The starting design is a 67-residue minibinder with four helices. It lays its third helix across the target, a Peptidase M15A C-terminal domain-containing protein from Prevotellaceae, with the other helices touching on either side.

Target, possibly one domain of the full protein: MRKTTEEMYSPHFSKQEMQRSGMAIRLGIENQPGREEEENLRQLCLNVLEPLRMRFGRIIITSGYRSNALNKAIGGTFNSQHMRGEAADIHIPNEAIGRRYYLFIKHTLVFDQLLFEHRMRNGCMWLHVSFRQPPHHNRGEAMEMTI

Starting binder: MDEYKKLAMMSEKELLEEFKKLAEKLEKTDGNSEEEKEIYEKFQFIFDLLGAYPSEFMKDIFKKILQ

The two are predicted to dock like this:
Amino acid sequence: MRKTTEEMYSPHFSKQEMQRSGMAIRLGIENQPGREEEENLRQLCLNVLEPLRMRFGRIIITSGYRSNALNKAIGGTFNSQHMRGEAADIHIPNEAIGRRYYLFIKHTLVFDQLLFEHRMRNGCMWLHVSFRQPPHHNRGEAMEMTI
Amino acid sequence: MDEYKKLAMMSEKELLEEFKKLAEKLEKTDGNSEEEKEIYEKFQFIFDLLGAYPSEFMKDIFKKILQ
């Protein structure tokens, strides 16, 4: 049964969804955003994730907020925007759908970084997208990466 | 063996297949039921394994999970 008092960052994205990490839970790592990170997450949800959801339907988040400890544990970069609440990794069901998400964001939205990422080792794919709250500059930097 | 220990012992091919199955379940629901939250946690755990595996940091994670 869904609770009616769940904290929402935007109409469709809750605090829980944006900070949930199965890895953090299993390792006993705290993964709670502070006030600044929560505000960044709200703006990411409102400016990127909600428009994407409006166009394509349900958007599933593979990774949202990462505490410094979680980011380190999973081998994330030292200055990851996930640690500031500025980024989310979005599940893409297949390359064709992922391409549609990528092009929609690239051509219609304001964003800082947009990466179509492909893990060569195992074939896992996702989109990494970030948004910086004004007055910060959003670079509009889009690329495809194989890692 | 608990569910997460089983996941940590899977090959990358097995993990990717499990990841896709969980994604399909999440796509068919749009609620935040307790069942969906458990599926989502597993899904995100597998994502971190697929994205980071094998890394030096993951060595310690596997030891902790497999204990």

On helix 3, binder Tyr40, Phe43 and Phe47 cover a surface running from target Ile60 past Thr62 and His91 to Trp126. Helix 2 reaches target Arg58 and the Arg121–Asn122 loop, while helices 1 and 4 meet target Arg26 and Leu27, respectively.

All structures and binding effects here come from computation, not experiment. Each trial makes substitutions in the parent, the best binder so far.

Q: What does F19Y do in helix 2?

A: Predicted affinity is much lower. Binder Phe19 rests against target His91, and with tyrosine there the complex cannot be modelled reliably. The added hydroxyl may be hard to accommodate among the present neighbours.

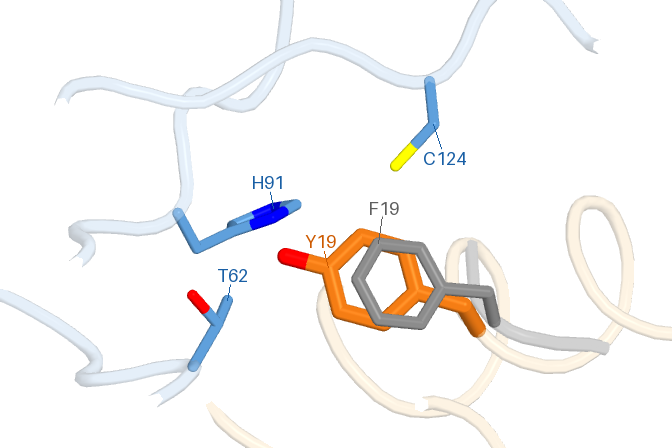
F19Y overlaid on the parent's pose near target Thr62, His91 and Cys124, with the old side chain gray, the new one orange and target residues blue. Dashes in these pictures mark polar contacts in a single prediction; the text follows the consensus of the predictions, so the two can differ.

Q: How do E27L, F47I and A52Y fare together?

A: They are predicted to impair binding severely, leaving no dependable pose. Binder Glu27 and Ala52 only graze the target, but Phe47 spreads over target Thr62, Ser63, Asp89, Cys124 and Trp126. Losing that broad ring is a plausible cause, though no substitution is isolated.

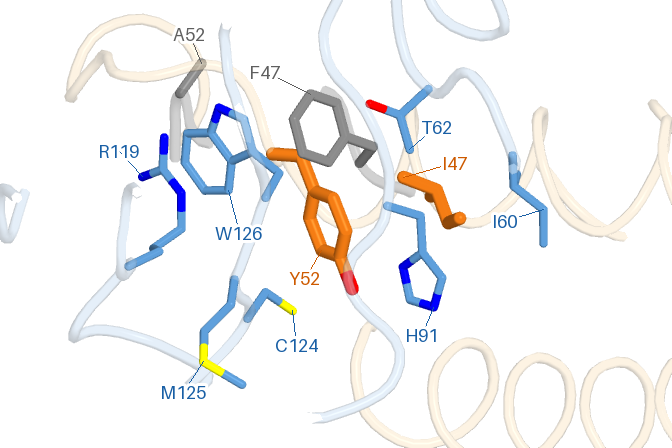
F47I and A52Y with target Thr62, His91, Arg119, Cys124 and Trp126.

Q: What follows from E41Y in helix 3?

A: The modelled interaction gets weaker. The tyrosine keeps the glutamate's contacts with target Arg20 and Ile25 and adds Gly22, but binder Leu50 loses its backbone hydrogen bond to target Arg121. An acid may suit the neighbouring arginine better than a bulky ring does.

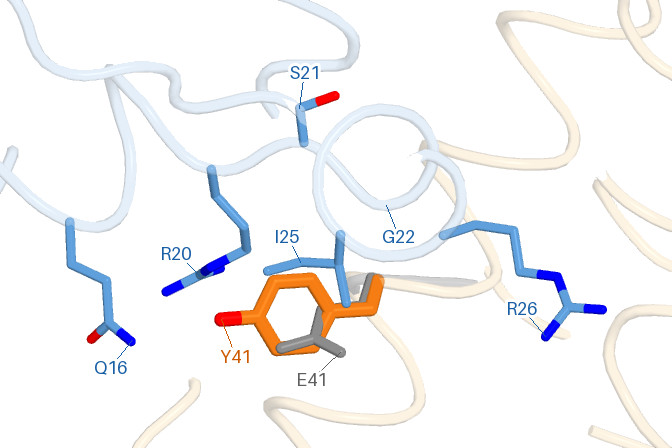
E41Y with target Arg20, Gly22 and Ile25.

Q: What is the effect of E36Q in helix 3?

A: Predicted binding is sharply reduced, and the binder's placement becomes uncertain. Binder Glu36 forms a salt bridge with target Arg58. Glutamine has a similar shape but no charge, which suggests that the starting design depends on this attraction.

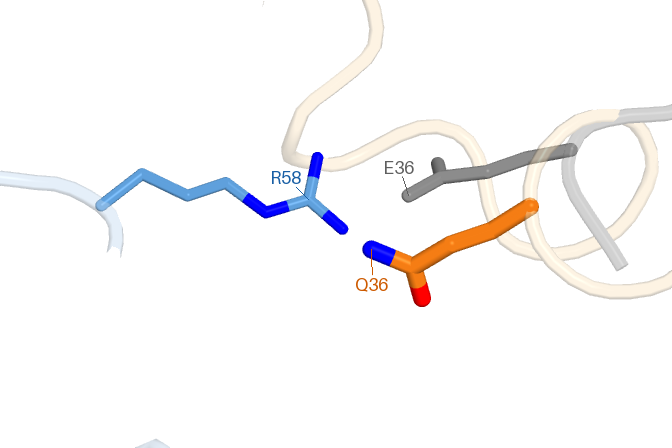
E36Q overlaid on the parent's pose beside target Arg58.

Q: What happens with L50V, P54D and I61P?

A: Predicted affinity is far lower, with no reliable pose. Binder Leu50 lies against target Asn122 and Cys124, Pro54 skims target Arg121, and binder Ile61 meets target Met23 and Leu27. Valine has less reach than leucine, and proline tends to break helices, so either could contribute.

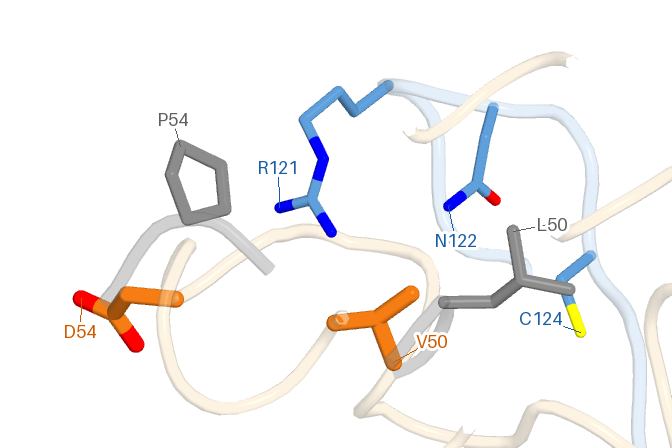
L50V and P54D overlaid on the parent's pose near target Arg121, Asn122 and Cys124.

Q: How does the binder respond to Y4F, F43L and F57K?

A: The modelled interaction gets much weaker, and the docking is unresolved. In the parent, Tyr4 touches target Arg26, Phe43 covers target Ile60, Thr62 and His91, and Phe57 meets target Lys72, Ala73 and Gly75. All of these aromatic contacts change at once, so their roles cannot be separated.

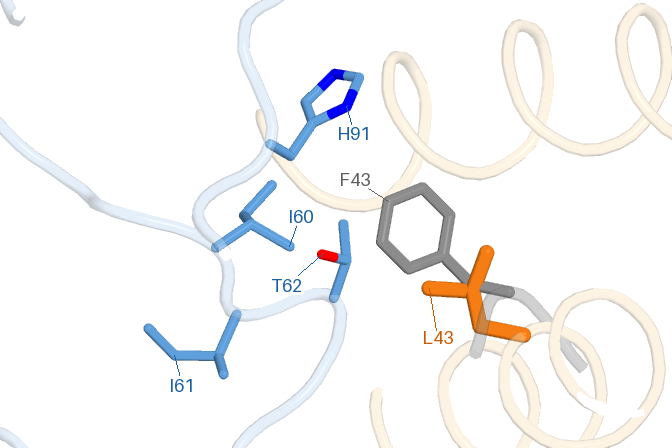
F43L overlaid on the parent's pose near target Ile60, Thr62 and His91.

Q: What does E12T change in helix 2?

A: It is predicted to impair binding. Binder Glu12 makes a salt bridge to target Arg121 and a hydrogen bond to Asn122, whereas the short, neutral threonine merely touches Asn122. Binder Phe47 and Leu50 also lose packing. A long acidic side chain appears to help hold this loop.

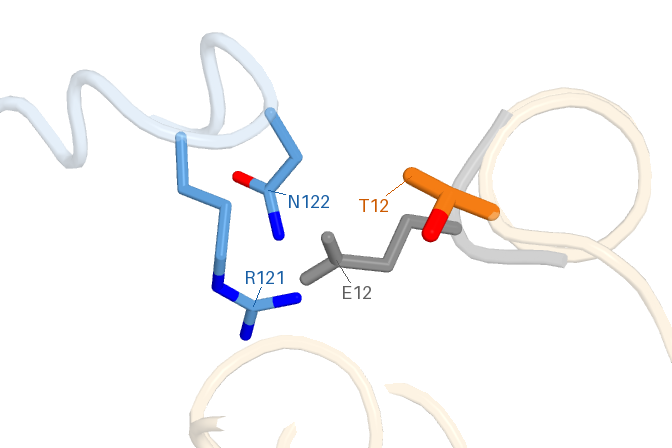
E12T with target Arg121 and Asn122.

Q: What comes of combining F43L, P54A and K64L?

A: Predicted binding is greatly reduced, and no trustworthy pose emerges. Binder Pro54 and Lys64 lie at the margins, by target Arg121 and Leu27. F43L has now appeared in two unfavorable combinations, hinting that leucine cannot replace the ring over target Ile60, Thr62 and His91.

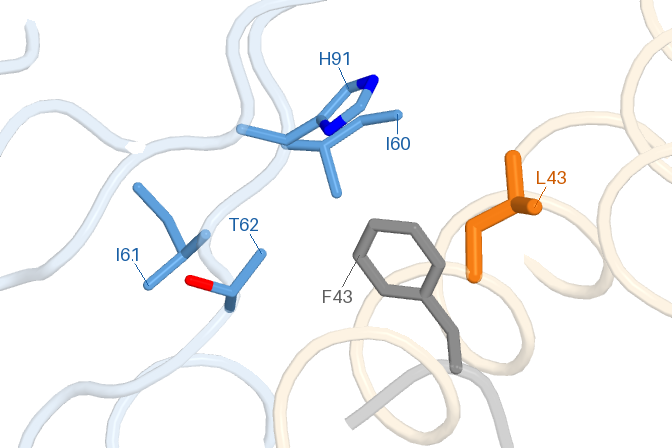
F43L with target Ile60, Thr62 and His91.

Q: How do D48W, L50S and G51E affect helix 3?

A: Predicted affinity falls steeply. Binder Trp48 adds contacts with target Ser63 and Arg66, and Glu51 reaches target Trp126. However, Ser50 gives up the leucine's packing on target Asn122 and Cys124, and binder Glu12 loses its hold on Asn122. The new contacts seem not to compensate for loosening that loop.

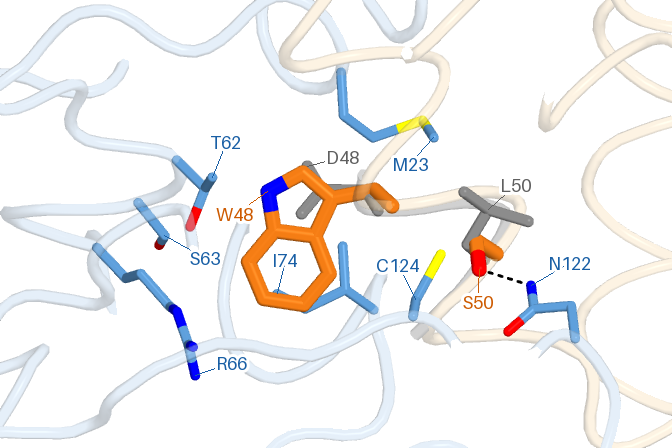
D48W and L50S with target Met23, Arg66, Ile74, Asn122 and Cys124.

Q: What is the result of K37Y, Y40Q and F45M?

A: The set is predicted to impair binding heavily, without a settled pose. In the parent, Lys37 hydrogen-bonds to target Gln16, Tyr40 bonds to target Glu17 and the Ile61 backbone, and Phe45 covers target Gly22, Met23 and Arg26. Replacing both rings with flexible chains may remove too much support.

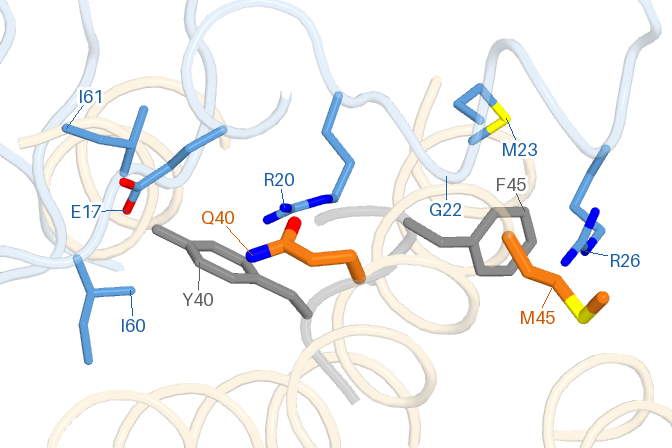
Y40Q and F45M overlaid on the parent's pose near target Glu17, Met23, Arg26 and Ile61.

Q: Where do E12L, Y40F and A52V lead?

A: The modelled interaction gets far weaker, and the binding geometry is unclear. Binder Leu12 cannot form the salt bridge with target Arg121, and Phe40 lacks the hydroxyl for hydrogen bonding near target Glu17 and Ile61. These losses may matter more than the change at lightly engaged Ala52.

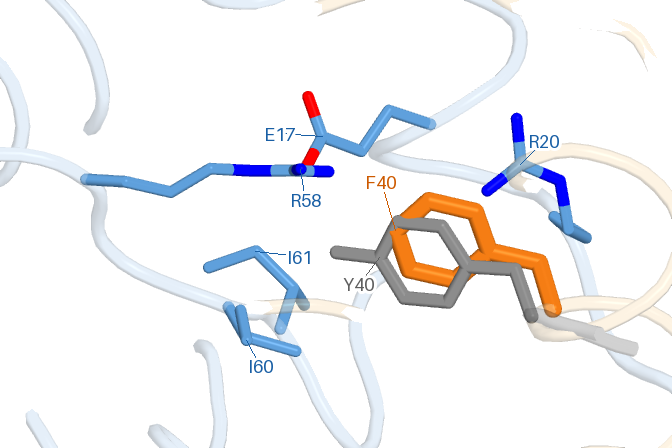
Y40F overlaid on the parent's pose near target Glu17, Ile60 and Ile61.

Q: What do L16M, F19Y and Y40H do together?

A: Predicted binding is improved, and all three are carried forward. Binder Met16 extends the contact with target Cys124 to Asn122, and Tyr19 moves from target His91 to Cys124. His40 keeps the bond to the target Ile61 backbone and trades target Glu17 for a hydrogen bond with Arg20.

Binder Glu27 and Thr29 gain hydrogen bonds to target His91 and Arg58, while backbone bonds to target Arg119 and Arg121 are lost. Since F19Y alone was unfavorable, its effect seems to depend on its neighbours.

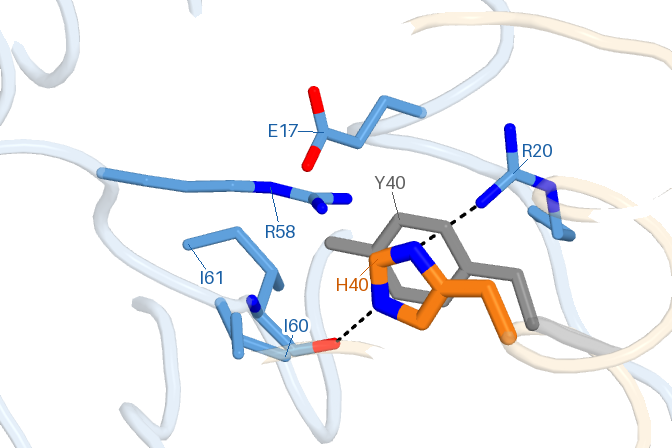
Y40H with target Glu17, Arg20, Ile60 and Ile61.

Q: How do E36D, Y53E and K64L compare with this parent?

A: Predicted binding is essentially unchanged, and the parent stays. Binder Glu53 gains a salt bridge with target Arg119, while Leu64 lets go of target Leu27 and other helix 4 contacts lapse. Gains and losses may cancel. Binder position 36 now has no lasting target contact with either acid.

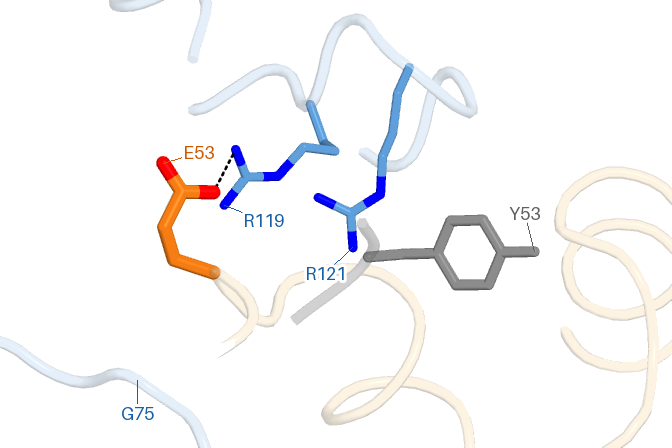
Y53E near target Gly75, Arg119 and Arg121, with the parent overlaid on the new pose.

Q: What happens with A23G, G51K and F57K?

A: Predicted affinity is higher, making this the new parent. Binder Lys51 forms a salt bridge with target Asp89 and lies against Trp126, despite the like charge of nearby Arg66. Lys57 hydrogen-bonds to the backbone of target Lys72, while Gly23, like alanine, only brushes target His91. Both lysines plausibly help, but neither is tested alone.

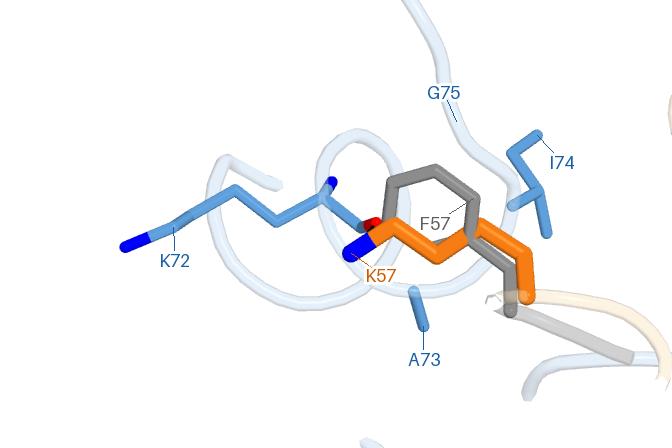
F57K with target Lys72, Ala73, Ile74 and Gly75.

Q: What is the effect of Y19F, K37L and F45L?

A: The modelled interaction gets weaker, so none is kept. Binder Phe19 loses target Cys124, Leu37 cannot hydrogen-bond to target Gln16, and Leu45 leaves target Met23 and Arg26 for Arg20 and Ile25. The binder shifts, and its Glu12 loses packing on target Arg121. The smaller residue at 45 may contribute to that movement.

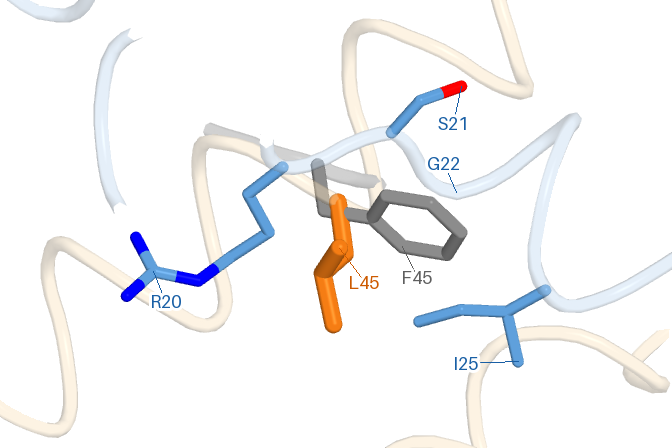
F45L near target Arg20, Gly22 and Ile25, with the parent overlaid on the new pose.

Q: What does A52L do in helix 3?

A: It is predicted to improve binding and joins the parent. Alanine scarcely reaches target Ile74, whereas leucine settles against it, probably adding hydrophobic burial. Tyrosine and valine appeared here only alongside other substitutions, so their own fit is unknown.

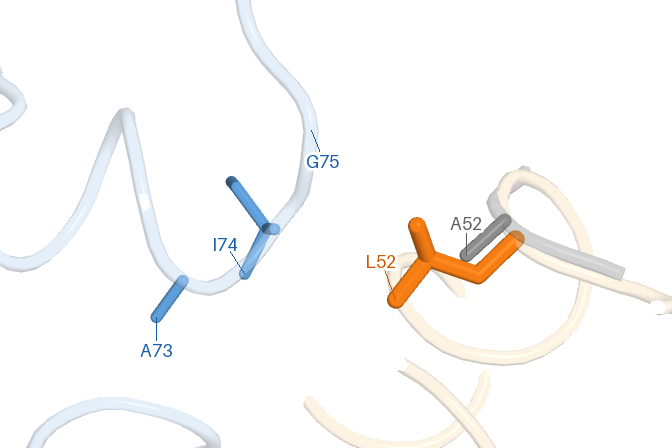
A52L with target Ala73, Ile74 and Gly75.

Q: What follows from Y53H in the loop after helix 3?

A: Predicted binding is reduced, and tyrosine stays. Binder Tyr53 bonds to target Arg119 through its backbone, while histidine bonds through its side chain and packs there. Meanwhile binder Met16 loses target Asn122, and Lys57 loses target Gly75. The local gain may come at the expense of the wider fit.

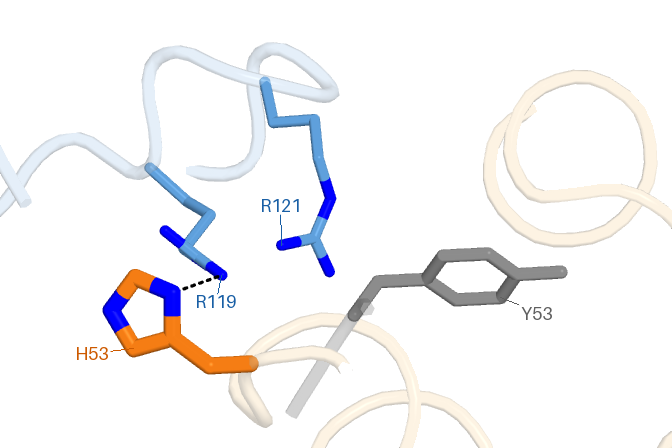
Y53H with target Arg119 and Arg121.

Q: What about K5E in helix 1?

A: Predicted affinity stays about the same, and the parent is retained. Neither side chain makes sustained contact with the target, which probably explains why reversing the charge matters so little.

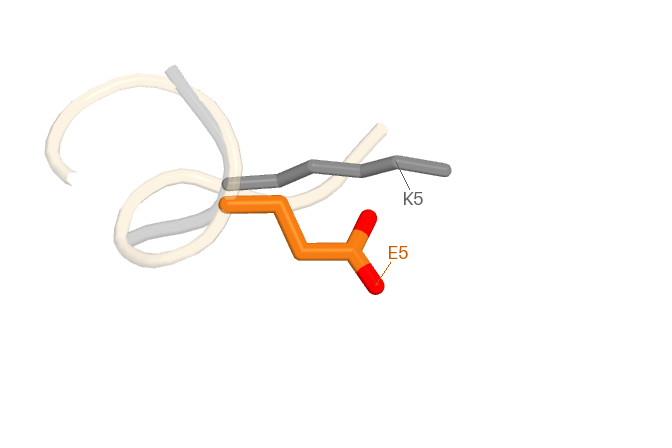
K5E, with no target residue close enough to be drawn.

The best design overall carries L16M, F19Y, A23G, Y40H, G51K, A52L and F57K. Its interface is confidently modelled, and its predicted binding is much stronger than that of the start.

Final binder: MDEYKKLAMMSEKELMEEYKKLGEKLEKTDGNSEEEKEIHEKFQFIFDLLKLYPSEKMKDIFKKILQ

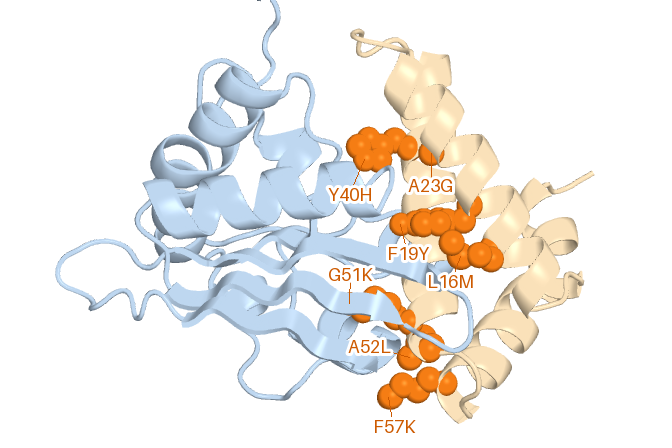
The final complex, with the target pale blue, the binder pale orange and side chains that differ from the start as orange spheres.

The predictions favor an aromatic core on helix 3: Phe43 over target Ile60, Thr62 and His91, Phe45 against target Met23 and Arg26, and Phe47 beside target Cys124 and Trp126. They also favor nonpolar reach from Leu50 to target Cys124 and from Leu52 to target Ile74. Of these, only position 52 is tested alone.

Around that core, the predictions favor a long acid at binder position 12 for target Arg121, and a ring at 40 that can hydrogen-bond to the target Ile61 backbone. Met16 and Tyr19 near target Cys124 are favored as a group with His40. Likewise, Lys51 facing target Asp89 and Lys57 by target Lys72 are supported together with Gly23.

The predictions argue against shrinking the core rings or Leu50, removing the charge at 12, and placing tyrosine at 41 or histidine at 53. Neutralizing Glu36 is also disfavored while it pairs with target Arg58. An added contact appears worthwhile only when the rest of the interface stays well seated.